Designing a minibinder for a bacterial transcription activator effector binding domain-containing protein from Gammaproteobacteria

Target sequence: MELKTTHVGKVLTIERYLSIPEVGPESIVCCAKAYDTAKSLGLSIEGPWHFISFGIPRDTKTQFQVKFCLPVSGTSNELQSQDIKFEFLGPFYCASRNFQGNLNQLFELGYKPLVEEINNLNSTYTGESREVYHAWEGPESESNIVEIQFGLFRE

Starting binder sequence: MEKERELKEFEEIQKDLVDSIREEVNESGFSEKEKEEIFRMLDFAERILKKEFKEALEKGESKKKIADIYLLMLLVFLSILKIYALMKNR

The two are predicted to dock like this:
């Protein structure tokens, strides 16, 4: 676990309110739209996808906020769509853990150890969580690198 | 018993979630190979998280720890779906 403040900077953001089952299919659509927008505006992709969630529910019907954020650089600040926008992701204080491996191990080697360490800190979650997809080669690949981040309130 | 009721409730929520995810995946643009891989991952995650929940109940873990396991179940399932969505957009 690493406690840190991240500074992602300029991103293309698509915001959605989704139920949990809708996330998969809608992520396909949103990621494609963000890539197409970056290409059409001549932007350079500067970093990995950041998928950001707020207030994940314990049911299949309640919608929660999801942001699909793609780090970019370039001179264009004009967008033709109200559905996608430029956003500046500023300081984000979080507990972080990098997970590497097969997604079958994501719980035991990623999420579980991170939450256990956070619980030892007596820290309070903000409700914002992020996944940063540094590398993905397939769900069964040992070379995937996913960084898990839980937002925390400072002291 | 109270523990038996809590386990049954967890299993019902997990089953509803997994069934709803399977339905959405079947209605999506995923290939048959991708669907098979997704369902295999969901099956594995379901088994691991149920085992974790049962063990927490048997140890008498705190209500906070039990709530954390619910959150972790949701996050793992979402992560599986997100990585497959990213693979579609390569």
């Amino acid at each position: 676990m690493e406690l840190k403040t991240t500074h992602v900077g300029k991103v293309l953001t698509i915001e959605r309110y989704l139920s949990i089952p809708e996330v998969g299919p809608e992520s396909i659509v949103c990621c494609a739209k963000a890539y197409d927008t970056a290409k059409s505006l001549g932007l350079s992709i500067e970093g990995p996808w950041h998928f950001i969630s707020f207030g994940i529910p314990r049911d299949t019907k309640t919608q929660f906020q999801v942001k699909f954020c793609l780090p970019v650089s370039g001179t264009s600040n004009e967008l033709q769509s109200q559905d996608i926008k430029f956003e500046f992701l500023g300081p984000f204080y979080c507990a972080s853990r990098n997970f590497q491996g097969n997604l079958n191990q994501l719980f035991e080697l990623g999420y579980k150890p991170l939450v256990e360490e956070i619980n030892n800190l007596n820290s309070t979650y903000t409700g914002e969580s992020r996944e940063v997809y540094h590398a993905w080669e397939g769900p069964e690949s040992e070379s995937n690198i996913v960084e898990i981040q839980f937002g925390l309130f400072r002291e | 018993m109270e523990k038996e009721r809590e386990l049954k409730e967890f299993e019902e929520i997990q089953k509803d979630l997994v069934d709803s995810i399977r339905e959405e995946v079947n209605e999506s643009g995923f290939s048959e190979k991708e669907k098979e891989e997704i369902f295999r991952m969901l099956d594995f995650a379901e088994r691991i998280l149920k085992k974790e929940f049962k063990e927490a109940l048997e140890k008498g873990e705190s209500k906070k720890k039990i709530a954390d396991i619910y959150l972790l179940m949701l996050l793992v399932f979402l992560s599986i779906l997100k990585i497959y969505a990213l693979m579609k957009n390569r």

Every structure and outcome here reflects a computer model's view of the interface, and none is a laboratory measurement.

1. Only variants predicted to improve binding are worth keeping. Does Arg40 to Asn, with Met87 to Ala, qualify? Result: It doesn't; predicted binding goes down, and the starting design remains the incumbent, the best so far. In the binder's second helix, Arg40 forms a salt bridge with target Glu140, whereas the shorter, neutral Asn finds no steady partner. In the third helix, Met87 lies against target Glu137 and Gly138, while Ala touches Trp136 instead. Either loss could matter, and the paired mutations cannot be judged separately.

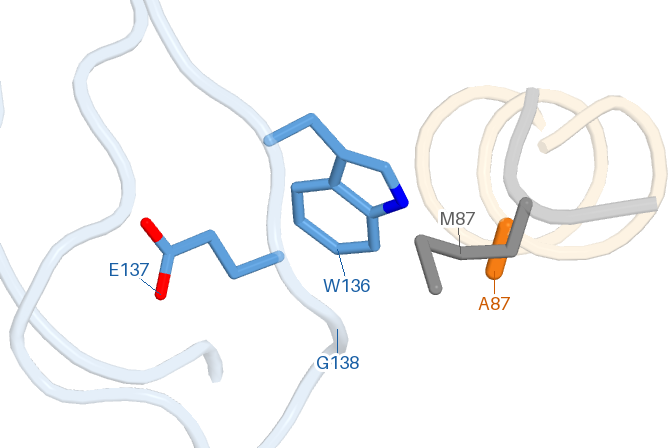
Met87 to Ala beside target Trp136, Glu137 and Gly138, with the old side chain gray, the new one orange and target residues blue. Only one of the repeated predictions is pictured each time, with dashes for its possible hydrogen bonds; a bond that most other predictions lack is treated as absent in the text.

2. Is Leu49 to His likely to make the binder stickier toward the target? Result: Yes, it is predicted to be stickier, and this variant becomes the incumbent. Both side chains reach from the second helix to target Phe107. Elsewhere, binder Ile21, Val76 and Ile83 gain contacts with target Pro21, Leu106 and Asn144, respectively. The His ring may suit its aromatic neighbor or subtly reseat the binder, though the unchanged local contact does not explain the gain.

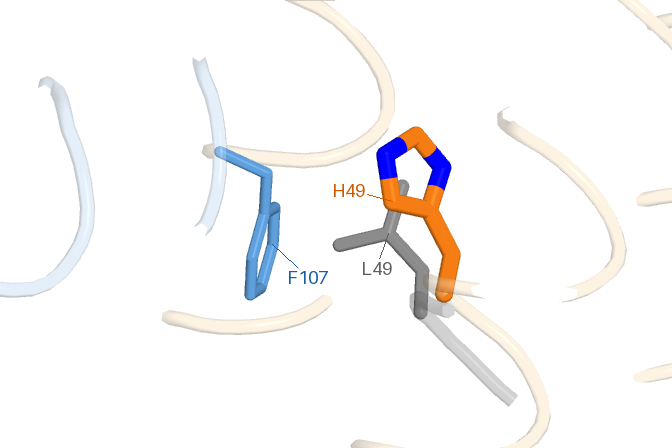
Leu49 to His beside target Phe107.

3. Would Glu52 to Thr hurt the binder's modelled grip on the target? Result: Yes, it is predicted to weaken binding, so Glu52 stays. This second-helix residue rests against target Phe107 and Lys112 and forms a salt bridge with the lysine. Thr keeps only the Phe107 contact. Losing the bridge apparently costs more than is gained by removing a negative charge near target Glu108.

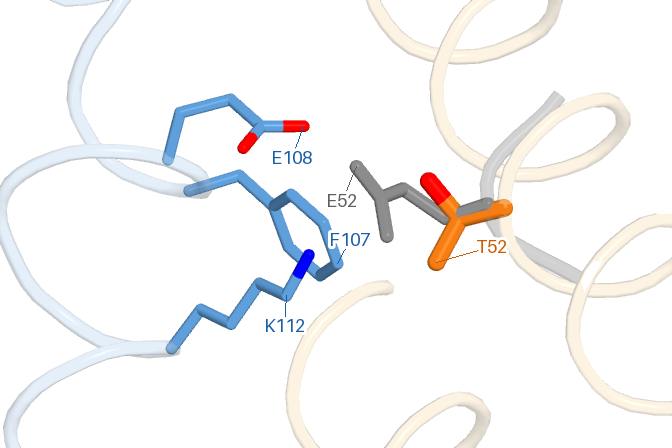
Glu52 to Thr with target Phe107, Glu108 and Lys112.

4. True or false: the variant with Lys65 to Met and Leu72 to Tyr is predicted to bind less tightly than the incumbent. Result: True, and both mutations are dropped. In the third helix, position 65 only grazes the target with either side chain. Leu72 nestles among target Phe107, Tyr111, Lys112 and Val115, and Tyr loses the Tyr111 contact. The larger, more rigid ring may fit poorly, although Met65 could share the blame.

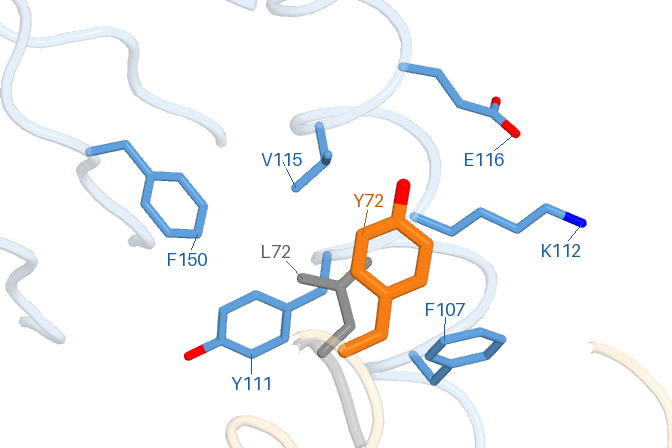
Leu72 to Tyr among target Phe107, Tyr111, Lys112 and Val115.

5. Does Leu81 to Met qualify as a predicted improvement? Result: It doesn't; computed binding is about flat, and Leu81 stays. From the third helix, Leu touches target Gly24, and the more flexible Met also reaches Val23. Binder Leu78 gains contacts while Ser20 and Met41 lose some, so the small changes may cancel out.

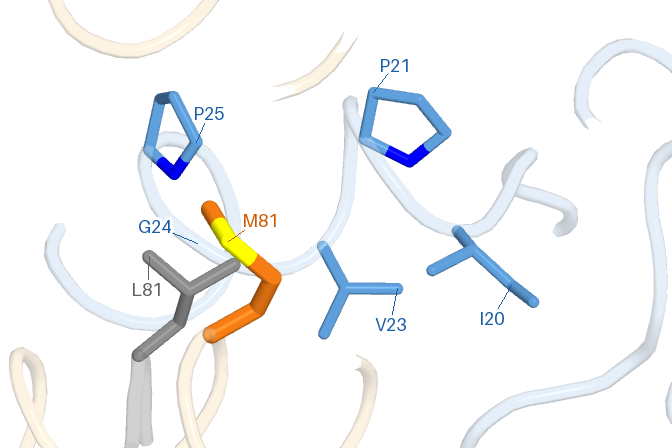
Leu81 to Met near target Val23 and Gly24.

6. Is Ile80 to Phe, together with Leu86 to Met, likely to make the binder stickier? Result: No, it is predicted to be less sticky, and neither mutation is kept. Both sit in the third helix. Ile80 just brushes target Leu103, while Phe presses against Leu103 and Leu106. Met86 retains leucine's aromatic neighbors, target Trp49, Phe51, Tyr133 and Trp136. However, binder Val76 and Ile83 lose contacts. Phe80 may crowd them, or flexible Met may fill its pocket less well.

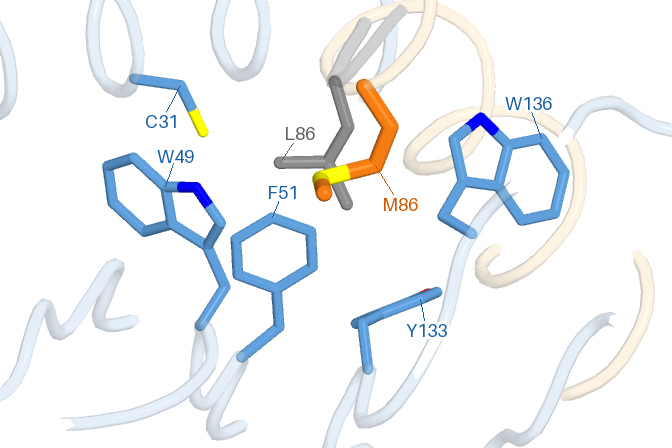
Leu86 to Met among target Trp49, Phe51, Tyr133 and Trp136.

7. Would Ile83 to Lys hurt the modelled grip? Result: Yes, predicted binding is far weaker, so Ile83 stays. This third-helix residue occupies a largely nonpolar site that includes target Leu103, Tyr133, Trp136 and Pro139. With Lys, the binder cannot be placed reliably, leaving no new contacts to interpret. The cost of burying a charge among these side chains is a likely cause.

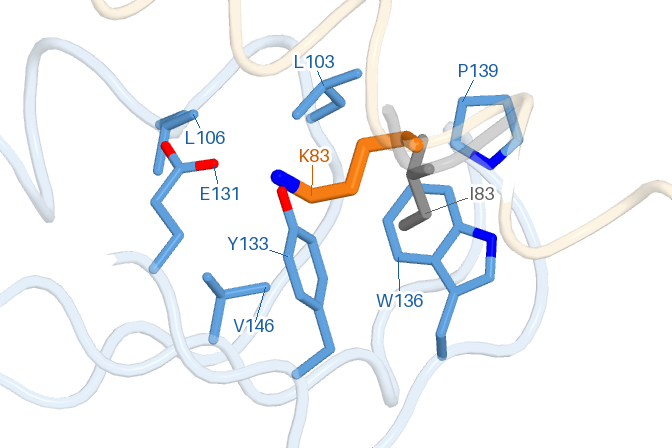
Ile83 to Lys with target Leu103, Tyr133, Trp136 and Pro139.

8. True or false: the Leu72 to Lys variant is predicted to bind less tightly than the incumbent. Result: True, by a wide margin, and it is discarded. Lys keeps target Phe107 and forms a salt bridge with Glu108, but abandons Tyr111, Lys112 and Val115. Binder His49 also loses its hold on Phe107. An exposed salt bridge seems a poor exchange for leucine's hydrophobic fit.

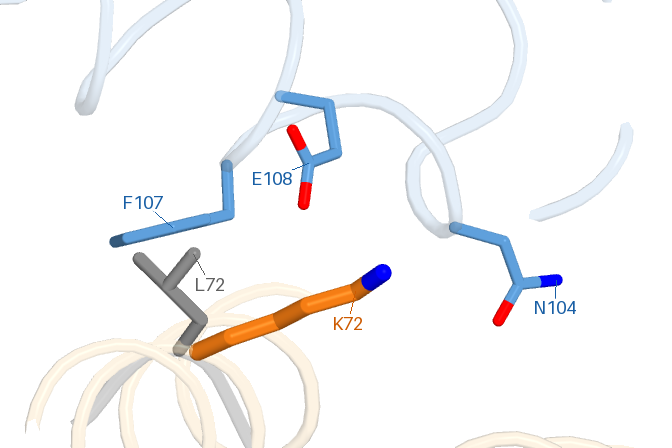
Leu72 to Lys near target Asn104, Phe107 and Glu108, with the old binder laid onto the new pose.

9. If only predicted gains count, does Lys82 to Phe make the cut? Result: It does; computed binding rises greatly, giving a new incumbent. In the third helix, Lys82 forms a salt bridge with target Glu131 and lies against Val23, Phe51 and Tyr133. Phe gives up Glu131 and Tyr133, keeps Val23 and Phe51, and reaches Val66 and Phe68 in the target's strands. Filling this hydrophobic pocket with a ring, with no charge to bury, probably outweighs the lost bridge.

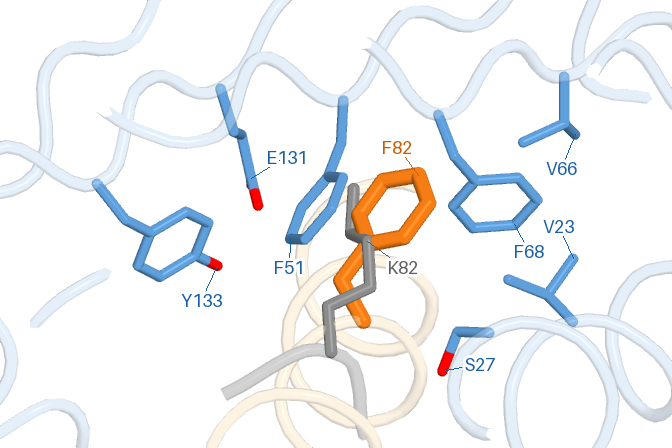
Lys82 to Phe with target Val23, Phe51, Val66, Phe68, Glu131 and Tyr133.

10. Is Arg90 to Gln likely to make the binder stickier? Result: No, predicted binding is essentially unchanged, and Arg90 stays. At the binder's C-terminal tip, Arg only skims target Trp136, Gly138 and Pro139, and Gln makes no lasting contact. So loose an attachment probably offers little to lose.

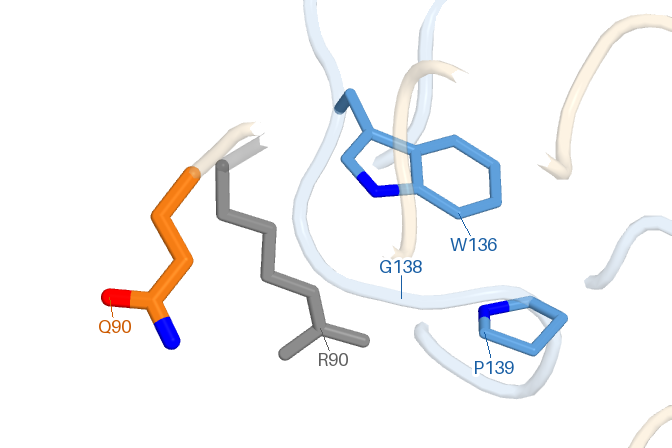
Arg90 to Gln near target Trp136, Gly138 and Pro139.

11. Would Leu72 to Ile hurt the modelled grip? Result: No, binding is expected to hold steady, and the incumbent keeps Leu. Ile preserves contact with target Phe107, Tyr111 and Val115, losing only Lys112. Unlike Tyr or Lys, it matches leucine's size and nonpolar character, which may be what this patch requires.

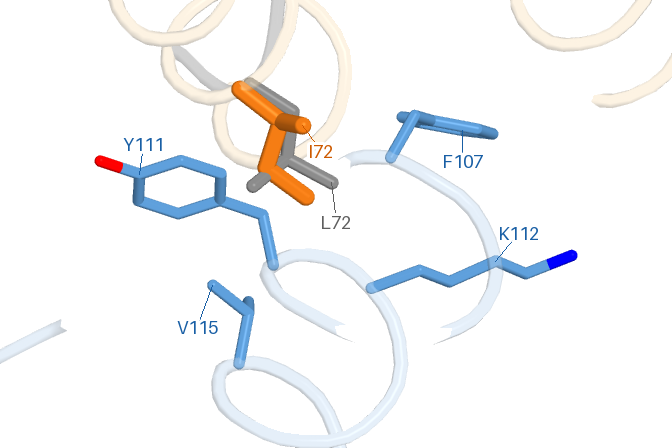
Leu72 to Ile among target Phe107, Tyr111, Lys112 and Val115.

12. True or false: the Ile83 to Val variant is predicted to bind less tightly than the incumbent. Result: False; computed binding is roughly equal, and Ile83 stays. Val is one carbon smaller but still meets target Leu103, Tyr133 and Trp136. Taken with the Lys variant, this suggests that staying hydrophobic matters more here than exact size.

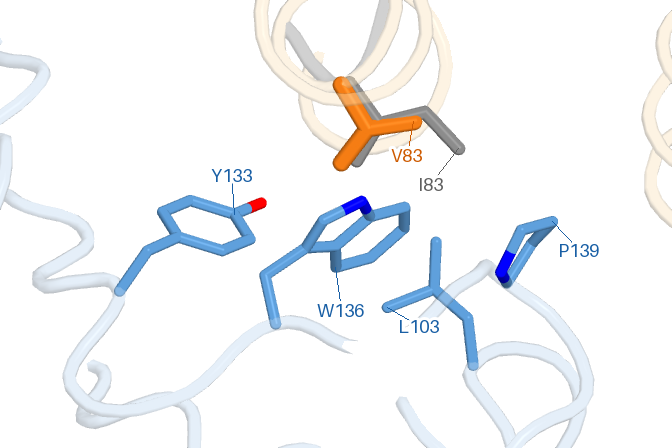
Ile83 to Val with target Leu103, Tyr133, Trp136 and Pro139.

13. Does Ala85 to Leu qualify as a predicted improvement? Result: It doesn't; computed binding falls sharply, so Ala85 stays. Near the end of the third helix, Ala sits against target Ser27 and Cys31, with a backbone hydrogen bond to Ser27. The Leu variant yields no trustworthy bound structure. The two helices probably approach too closely here to admit a bulky side chain.

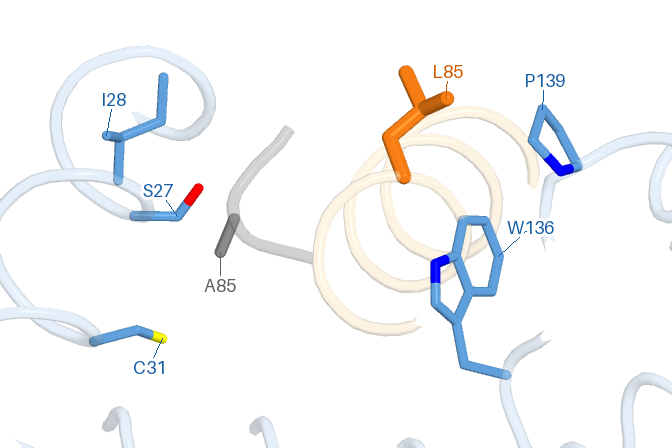
Ala85 to Leu near target Ser27, Ile28 and Cys31, with the variant laid onto the earlier design's pose.

14. Is Arg40 to Glu, together with Phe44 to Ser, likely to make the binder stickier? Result: No, it is predicted to be far less sticky, and both are dropped. Reversing the charge at position 40 removes the salt bridge to target Glu140 and may add repulsion. One turn along the second helix, Ser hydrogen-bonds to target Asn104 but lacks the broad surface Phe laid against it. Both variants that replace Arg40 fare worse, which hints that its bridge matters, but neither isolates it.

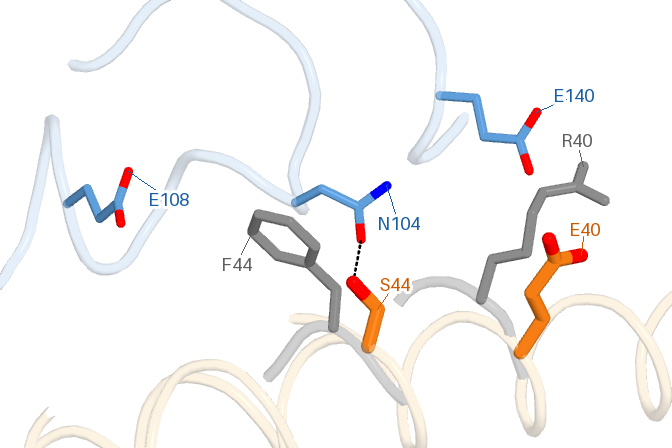
Arg40 to Glu and Phe44 to Ser with target Asn104, Glu108 and Glu140.

15. Would Tyr84 to Trp, together with Leu86 to Phe, hurt the modelled grip? Result: No, they are predicted to improve it, and both enter the incumbent. In the third helix, Trp84 covers the same target residues as Tyr, namely Gly24, Pro25 and Ile28, with a broader ring. Leu86 at this stage touches only target Tyr133 and Trp136, while Phe also reaches Trp49 and Phe51. A rigid ring may fill this aromatic pocket better than Leu or Met, but the credit belongs to the pair.

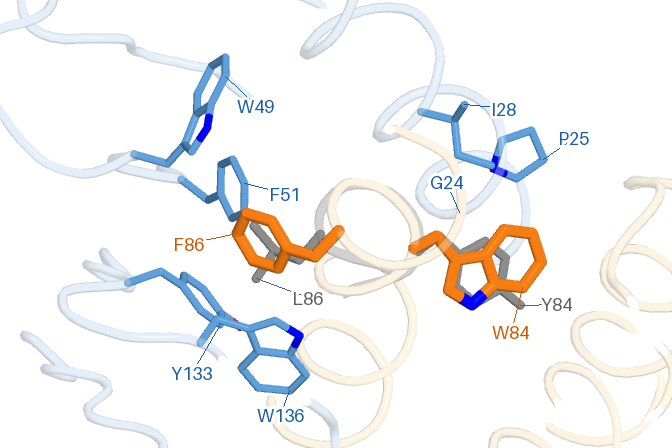
Tyr84 to Trp and Leu86 to Phe with target Gly24, Pro25, Ile28, Trp49, Phe51, Tyr133 and Trp136.

16. True or false: the Leu74 to Ala variant is predicted to bind less tightly than the incumbent. Result: False; computed binding is about equal, and Leu74 stays. From the third helix, Leu leans on the target loop of Ile56, Pro57 and Arg58, whereas Ala hardly reaches the target. New contacts from binder Asp16 to target Thr60, and from binder Leu78 to target Ile20, may compensate.

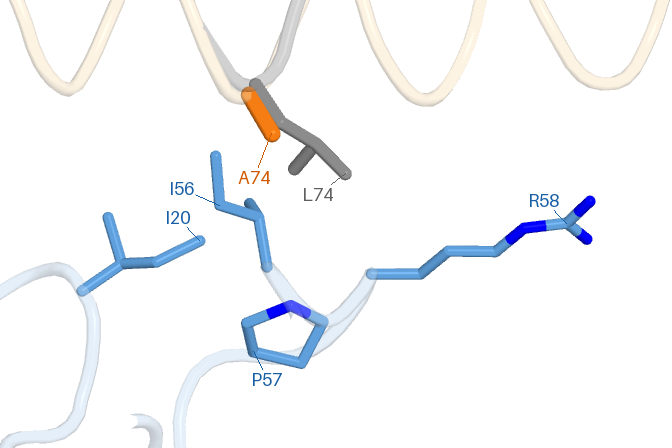
Leu74 to Ala near target Ile20, Ile56, Pro57 and Arg58.

17. Does Leu75 to Ala earn a place by improving predicted binding? Result: It doesn't; computed binding is about level, and Leu75 stays. This third-helix leucine touches target Ile56, Tyr111 and Phe150, and Ala retains only Tyr111. Binder Leu78 picks up target Ile20, but the contacts do not really explain why shedding this hydrophobic surface costs so little.

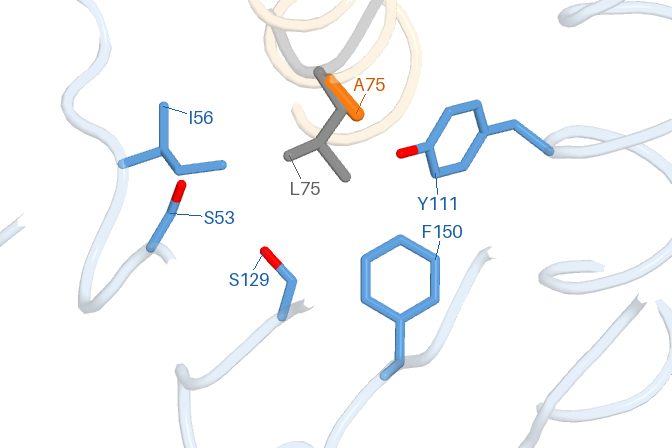
Leu75 to Ala with target Ile56, Tyr111 and Phe150.

18. With Trp84 and Phe86 in place, is Leu72 to Ile likely to make the binder stickier? Result: No, predicted binding is again about unchanged, and Leu72 stays. This time Ile keeps target Phe107, Tyr111, Lys112 and Val115, though binder Glu52 no longer rests against Lys112. The two isomers appear interchangeable here.

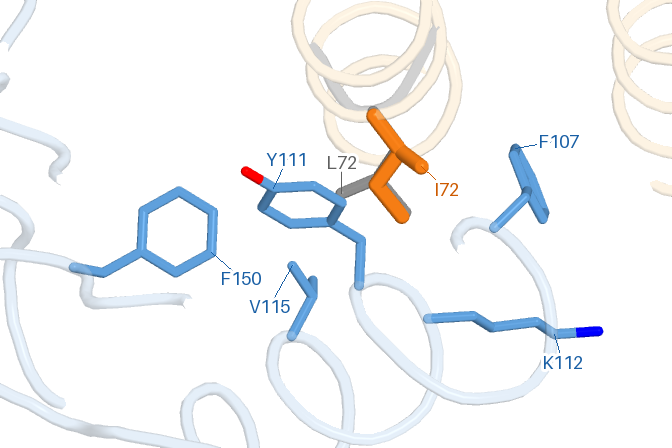
Leu72 to Ile with target Phe107, Tyr111, Lys112, Val115 and Phe150.

The best design overall is variant 15, which carries Leu49 to His, Lys82 to Phe, Tyr84 to Trp and Leu86 to Phe. It is predicted to bind far better than the starting design, with a confidently modelled interface.

Final binder sequence: MEKERELKEFEEIQKDLVDSIREEVNESGFSEKEKEEIFRMLDFAERIHKKEFKEALEKGESKKKIADIYLLMLLVFLSILFIWAFMKNR

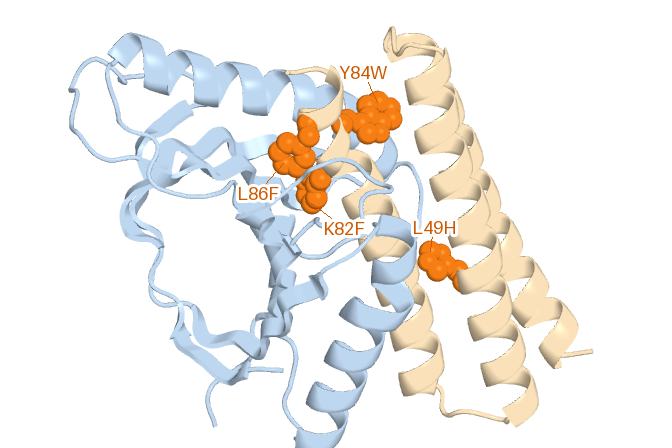
The whole final complex, with the target pale blue, the binder pale orange and side chains that differ from the start as orange spheres.

The predictions favor a binder whose third helix presents well-fitted hydrophobic side chains. The clearest gain comes from Phe82, in the pocket of target Val23, Phe51, Val66 and Phe68. Phe86 among the target's aromatic rings and Trp84 over its Gly24, Pro25 and Ile28 are favored as a pair. Binder positions 72 and 83 suit branched aliphatic residues, Leu or Ile at 72 and Ile or Val at 83, while position 85 appears to need something as small as Ala. Positions 74, 75, 81 and 90 tolerate the single mutations tried.

On the binder's second helix, the predictions favor His49 against target Phe107, Glu52 paired with target Lys112 and, less certainly, Arg40 paired with target Glu140 and Phe44 against target Asn104. They argue against Lys at binder positions 72, 82 and 83, even where it can form a salt bridge, against bulk at 85, and against giving up the charge pairs along the second helix.